A protein surface that mixes exposed hydrophobic side chains with exposed polar groups poses a double problem: a binder must cover the former while replacing the hydrogen bonds that the latter make with water. The target here, a cytochrome c domain-containing protein from Vibrionales, presents such a surface, with a phenylalanine-bearing loop beside helices that carry both nonpolar and acidic residues.

Target sequence: MKTMNHLHVLAFLGLVASMMTFNASAASEIDARHFANGKAKYTQLCRVCHGDKGHGDGPTSASLPHKPANIANKLNGFFASPSSLADDILEGNVEQGMPTWKGTITKQDALDILWYVDSIQ

Starting nanobody: QVQLQESGGGLVQAGGSLRLSCTTSGRSLSDYPMSWFRQAPGEEREFVGAIGNRNDKTDYADSVKGRFTISRDNAKNTFYLQMNSLKTEDTAVYYCAAKDLFPYGSVEPKIYWGQGTQVTVSS

Predicted complex (target, then binder):
């Protein structure tokens, strides 16, 4: 009777601890994938104009007709809208020197870029 | 998860002042843009003012501009609303809110709300 009760209690506690740890690891891996995608896409496509931290001070910024946006500033404030800003990225502004990115990246890619820029401030 | 707690509400005469505080457990308030909202009985929740997550740039509803001041003390992890020259029209439940622009597993921002603190302005 005591041996059966000890065995069930130990097995139950071990299982619960494993379930909690596994769930936390899965959440971290999903965030890591979005961060890595955003970092890669930003570095490849955006940094040359928007700079290392998204402030609009990249090496080619002085050659453009208008200063590139400070992305960190656009993400500042209670009413900032990552979804709206992602749509702006996709549309671009060719007259201001910002390419149209629709068809090259997805909206999720644009959100991951914004997540990356926000996270490195 | 973020849990917000307001304090400092109460009864005050018109023309008086109150200071509301908002604190959190779990995460730093410096990570979030923060706002105060208020709700009078039978009405929709109304924007009062906000402060940015990277600087202390503030924005206010026209109805409170010049009378209310928002500030943040990152060392105390506390968000404030100073209310001066109070009017009976300021009577409401006041809520602090924190906005997570990039919540885990979602493409939409998440707003965390406090439980609210009652402010009653008598004439």
């Amino acid at each position: 009777m005591k041996t059966m009760n000890h065995l069930h209690v130990l097995a139950f506690l071990g299982l619960v601890a494993s379930m909690m740890t596994f769930n936390a690891s899965a959440a971290s891996e999903i965030d890591a994938r979005h961060f890595a995608n955003g970092k890669a896409k930003y570095t490849q496509l955006c940094r040359v104009c928007h700079g290392d931290k998204g402030h609009g001070d990249g090496p080619t910024s002085a050659s453009l007709p208008h200063k590139p946006a400070n992305i960190a500033n656009k993400l500042n404030g209670f009413f900032a809208s990552p979804s709206s800003l992602a749509d702006d990225i996709l549309e671009g502004n060719v007259e201001q020197g910002m390419p149209t990115w629709k068809g090259t990246i997805t909206k999720q890619d644009a959100l991951d870029i914004l997540w990356y820029v926000d996270s490195i401030q | 998860q973020v849990q917000l707690q307001e304090s400092g509400g109460g009864l005050v005469q018109a023309g008086g002042s109150l200071r509301l505080s908002c604190t959190t457990s779990g995460r730093s308030l410096s990570d979030y843009p923060m706002s105060w909202f208020r709700q009078a009985p039978g009405e929709e929740r109304e924007f009062v003012g906000a402060i940015g997550n990277r600087n202390d740039k503030t924005d206010y509803a026209d109805s409170v501009k010049g009378r209310f001041t928002i500030s943040r003390d990152n060392a105390k992890n506390t968000f404030y609303l100073q209310m001066n020259s109070l009017k009976t029209e300021d009577t409401a439940v006041y809520y602090c809110a924190a906005k997570d622009l990039f919540p885990y597993g979602s493409v939409e921002p998440k707003i965390y709300w406090g439980q609210g603190t009652q402010v009653t302005v008598s004439s």

All structures and outcomes below are computed predictions, untested by experiment. Each candidate is built on, and compared with, the best design so far, called the reference.

## Candidate 1: G52S

G52S, in CDR2, is predicted to improve binding. Like glycine, serine only grazes target Asn76 and Gly77. Its neighbour Asn53, however, gains a hydrogen bond to the backbone of target Leu75 and packs against Asn76. Serine is less flexible than glycine and may steady the loop in a useful shape. This candidate becomes the reference.

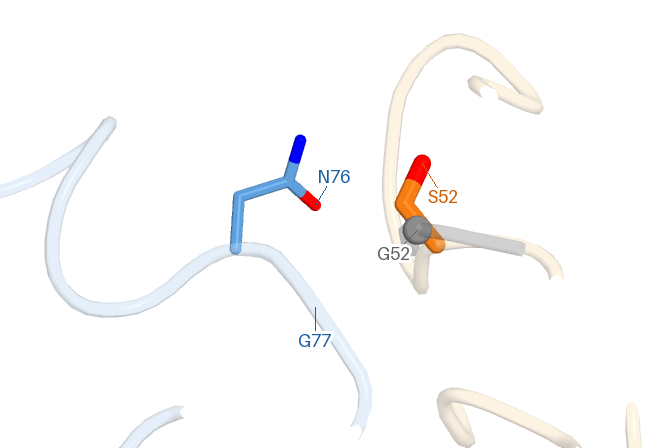
G52S beside target Asn76 and Gly77, with the old side chain in gray, the new one in orange and target residues in blue. Only one of the repeated predictions is pictured each time, with dashes for its possible hydrogen bonds; the text follows the consensus of the predictions, so the two can differ.

## Candidate 2: K99Q/G105R

The CDR3 pair K99Q/G105R is predicted to bind worse. Binder Lys99 lies against target Phe78 and hydrogen bonds to the backbone of Phe78 and Ala80. Glutamine keeps only the packing, while binder Arg105 reaches target His34 from a previously unengaged position. The lost bonds are a plausible cause, although neither mutation is tested alone.

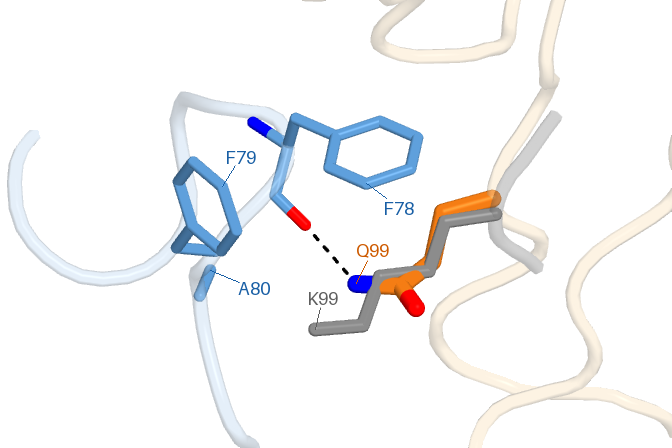
K99Q beside target Phe78, Phe79 and Ala80.

## Candidate 3: S35M/K99V/I111W

S35M/K99V/I111W comes out far behind in the prediction. In the reference, Ser35 of CDR1 and Lys99 and Ile111 of CDR3 all touch target Phe78. The candidate cannot be placed reliably, so its contacts are unknown. Two larger side chains may crowd the ring, and valine cannot supply lysine's hydrogen bonds.

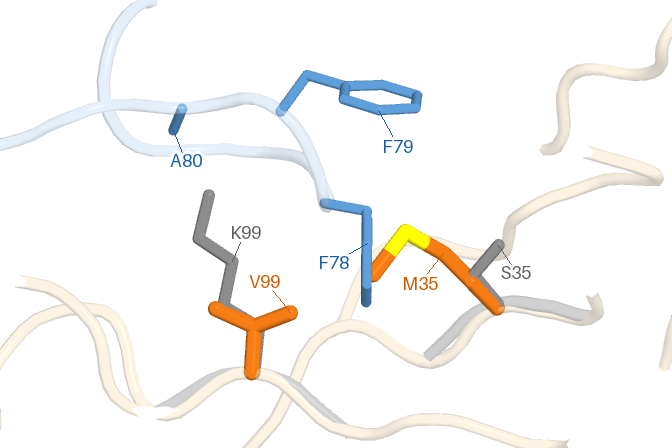
K99V and S35M, overlaid on the reference pose, near target Phe78, Phe79 and Ala80.

## Candidate 4: Y104R

Y104R, in CDR3, is expected to help. Tyrosine rests against target Ile30, whereas arginine forms a salt bridge with Asp31 on the same helix. A long, positively charged side chain appears to suit this acidic spot better than an aromatic ring. Arg104 joins Ser52 in the reference.

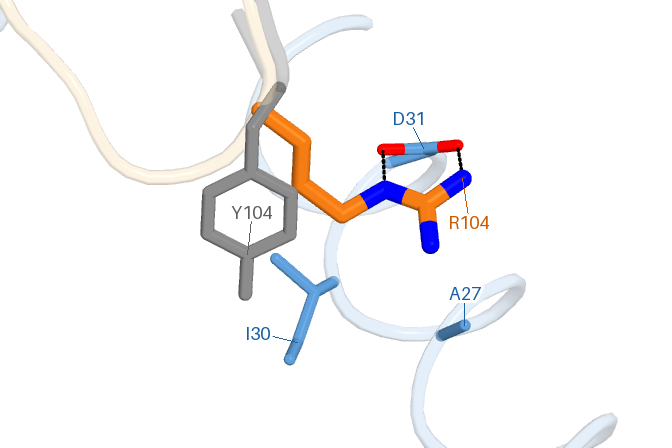
Y104R beside target Ala27, Ile30 and Asp31.

## Candidate 5: S52N

S52N is predicted to impair binding. Asparagine packs against target Gly77 as well as Asn76, which serine contacts in the current reference, but binder Asn53 loses its bond to the backbone of target Leu75. The larger side chain may displace its neighbour, so added contact need not be a net gain.

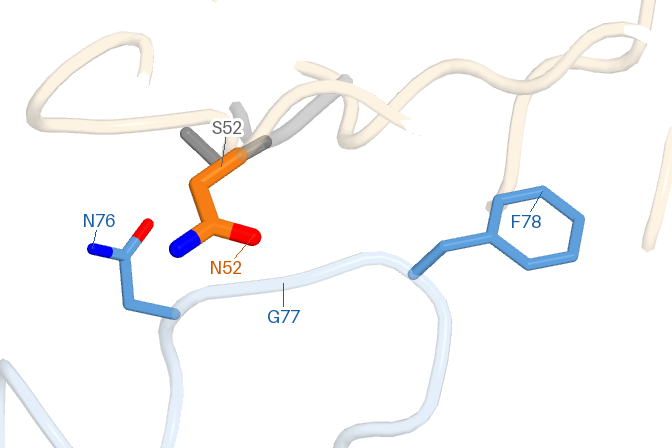
S52N beside target Asn76, Gly77 and Phe78.

## Candidate 6: P33L

With P33L in CDR1, the nanobody is predicted to bind far worse. Leucine covers target Gly77 and Phe78 as proline does, and new contacts appear, including a hydrogen bond from binder Ser52 to target Asn76. Yet binder Asn53 loses its bonds to the target backbone at Leu75 and Gly77. Proline's compact, rigid ring probably supports the surrounding geometry in a way leucine cannot.

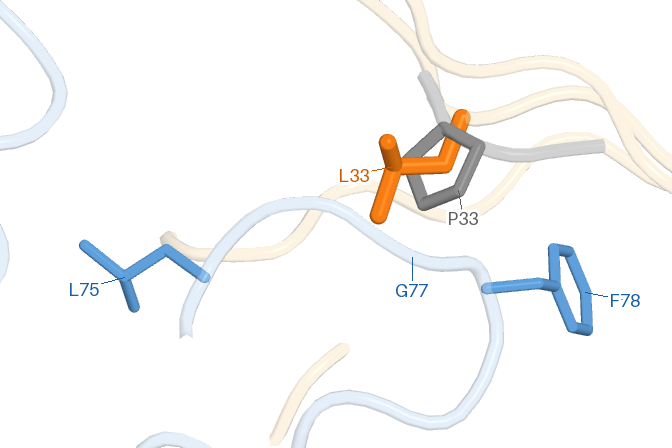
P33L beside target Leu75, Gly77 and Phe78.

## Candidate 7: R54H/L101I/F102V

R54H/L101I/F102V is expected to hurt greatly. Binder Phe102 lies among target Leu75, Pro82, Leu114, Trp115 and Asp118, whereas valine makes no lasting contact. Binder Ile101 loses touch with target Ala80, His54 replaces a salt bridge to target Asp118 with hydrogen bonds, and the nanobody shifts. Vacating the largely hydrophobic patch is a likely cost, but the three effects cannot be separated.

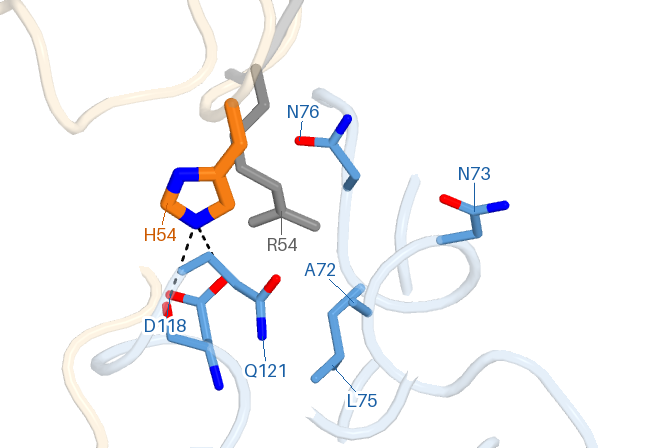
R54H among target Ala72, Asn76, Asp118 and Gln121.

## Candidate 8: L101V/I111L

L101V/I111L, in CDR3, comes out behind in the prediction. The shorter Val101 keeps its contact with target Pro82 but misses Ala80, while binder position 111 still touches target Phe78. Hydrogen bonds from binder Asn53 to target Leu75 and from binder Glu108 to target Ser83 also disappear. Even conservative mutations can apparently disturb contacts elsewhere.

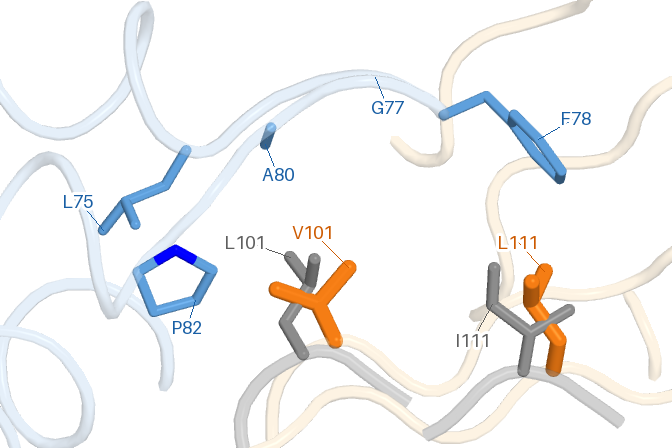
L101V/I111L near target Phe78, Ala80 and Pro82.

## Candidate 9: S52G/R104Y/V107S

S52G/R104Y/V107S is predicted to bind worse. Binder Tyr104 touches target Ala27 in place of the Asp31 salt bridge, and binder Asn53 loses its bond to target Leu75. Serine at 107 also gives up most of valine's contact with target Leu111. Because two favourable mutations are reversed at once, the cost of V107S itself is uncertain.

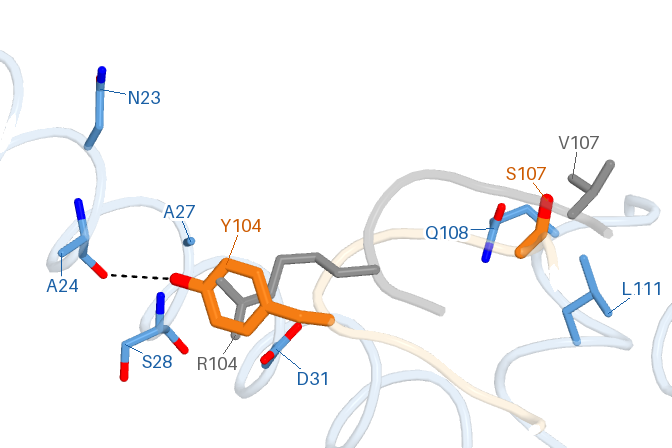
R104Y and V107S near target Ala27, Asp31, Gln108 and Leu111.

## Candidate 10: P33K

P33K is predicted to impair binding severely. Lysine retains contact with target Gly77 and Phe78 and adds Asn76, but binder Asn53 loses the same bonds to the target backbone as with P33L. A charged and a nonpolar replacement thus fare alike, suggesting that proline's shape is what matters.

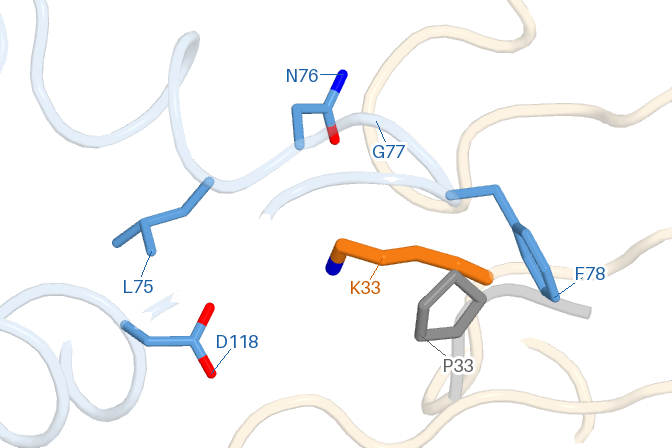
P33K beside target Asn76, Gly77 and Phe78.

## Candidate 11: P33L/N53M/K99Y

In the prediction, P33L/N53M/K99Y comes out far behind. All three original residues engage the target stretch from Leu75 to Ala80, and no dependable binding position emerges for the candidate. P33L is already very costly alone, so any further harm from replacing the two hydrogen-bonding side chains cannot be judged.

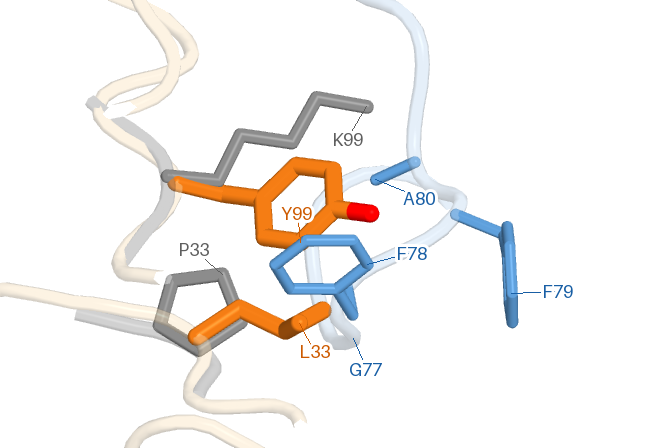
K99Y and P33L, overlaid on the reference pose, near target Gly77, Phe78, Phe79 and Ala80.

## Candidate 12: S52G

S52G is expected to hurt. Glycine only brushes target Asn76, and the bonds from binder Asn53 and Glu108 to target Leu75 and Ser83, respectively, are lost. This reversal confirms that serine's predicted advantage persists alongside binder Arg104. The reference remains G52S/Y104R.

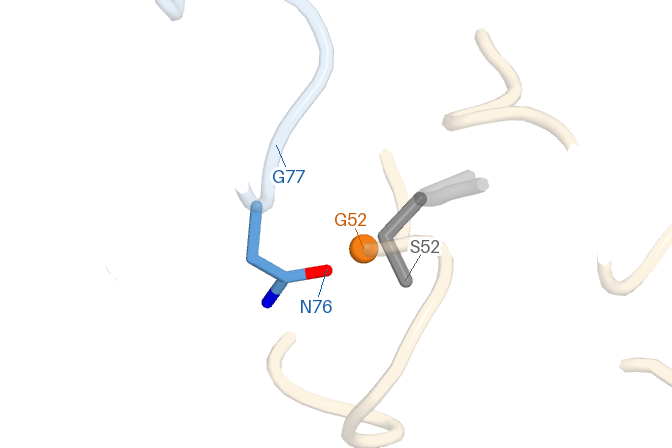
S52G beside target Asn76 and Gly77.

## Candidate 13: N55D/P109S

N55D/P109S is predicted to bind better. In CDR2, Asp55 hydrogen bonds to target Asn76 as asparagine does, and in CDR3, Ser109 has as little contact with target Pro82 as proline has. Binder Ser52 even loosens against target Asn76, so the contacts do not explain the gain. Both mutations pass into the reference.

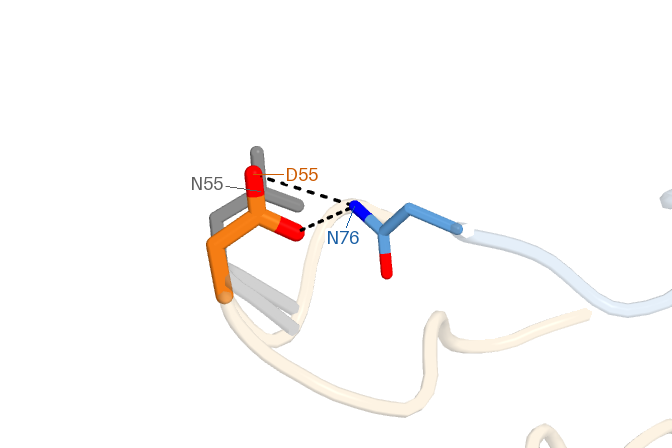
N55D beside target Asn76.

## Candidate 14: P33A/S52G/R104Y

P33A/S52G/R104Y is predicted to bind much worse. Binder Ala33 still touches target Gly77 and Phe78, Gly52 makes only marginal contact, and Tyr104 rests on target Ala27 and Asp31 without a salt bridge. Both reversals probably contribute. The large drop is also consistent with a need for proline's rigidity, though P33A is not isolated.

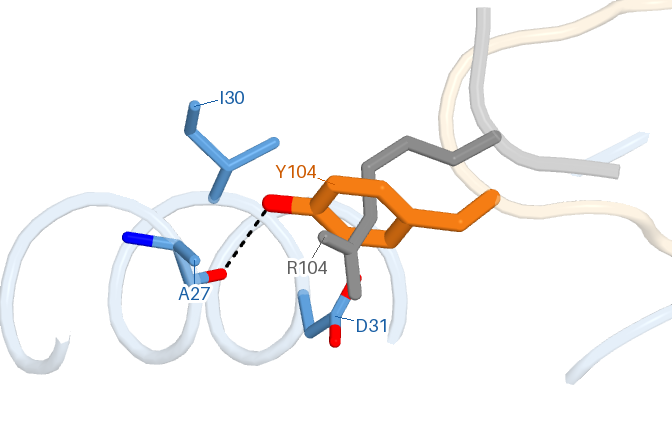
R104Y beside target Ala27, Ile30 and Asp31.

## Candidate 15: R54Y/S109E/I111L

R54Y/S109E/I111L comes out ahead in the prediction. Binder Tyr54 exchanges the salt bridge to target Asp118 for a hydrogen bond and extends the packing from Asn76 and Gln121 to include Ala72, Leu75 and Asp118. Binder Glu109 reaches further than serine, lying against target Ser81 and Pro82 and hydrogen bonding to Ser81 and the Ser83 backbone. The backbone of binder Val107 gains a bond to target Ser83, while binder Leu111 preserves the contact with target Phe78. Broader packing and new polar contacts may both contribute, and all three mutations are kept.

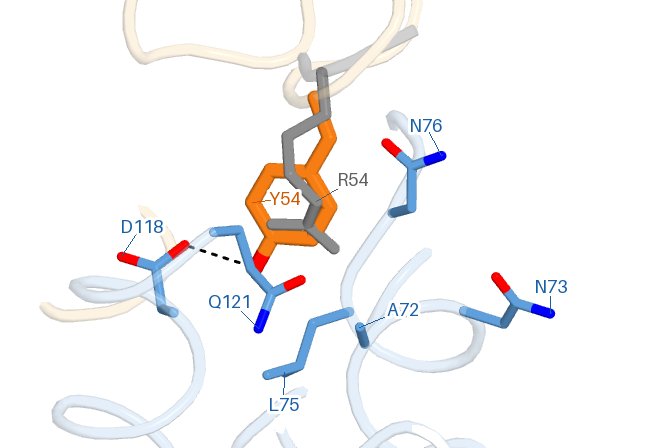
R54Y among target Ala72, Leu75, Asn76, Asp118 and Gln121.

## What the target asks of a binder

Candidate 15 is the best design overall. It carries G52S/R54Y/N55D/Y104R/P109E/I111L and is predicted to bind far better than the starting nanobody, with a confidently modelled interface.

Final sequence: QVQLQESGGGLVQAGGSLRLSCTTSGRSLSDYPMSWFRQAPGEEREFVGAISNYDDKTDYADSVKGRFTISRDNAKNTFYLQMNSLKTEDTAVYYCAAKDLFPRGSVEEKLYWGQGTQVTVSS

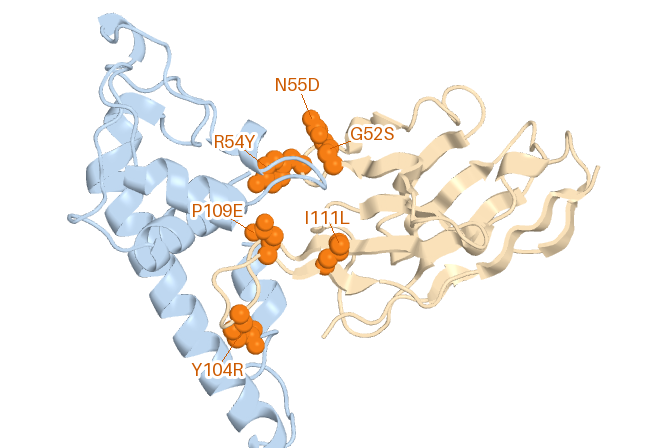
The final complex, with the target in pale blue, the binder in pale orange and side chains that differ from the start as orange spheres.

The predictions favour a close fit around target Phe78, supplied by binder Pro33, Ser35, Phe37, Ala50, Ala97, Lys99 and an aliphatic residue at 111, with Phe47 covering target Phe79. The best designs also retain hydrophobic Leu101, Phe102 and Val107 against target Pro82 and the nearby helix.

Polar contacts complete the fit. The favoured binder has a small serine at 52, Asn53 and Lys99 to bond to the target backbone, and a positive Arg104 facing target Asp31. Aromatic Tyr54 and acidic Asp55 and Glu109 are also favoured in the binder, though tested only in combinations.

The predictions argue most directly against replacing binder Pro33, or putting glycine or asparagine at 52. Combinations that remove Lys99, add bulk around target Phe78 or shorten binder residues 101 and 102 also fare poorly. At this site, extra contact is a poor trade when it costs hydrogen bonds to the target backbone from binder Asn53 or Lys99.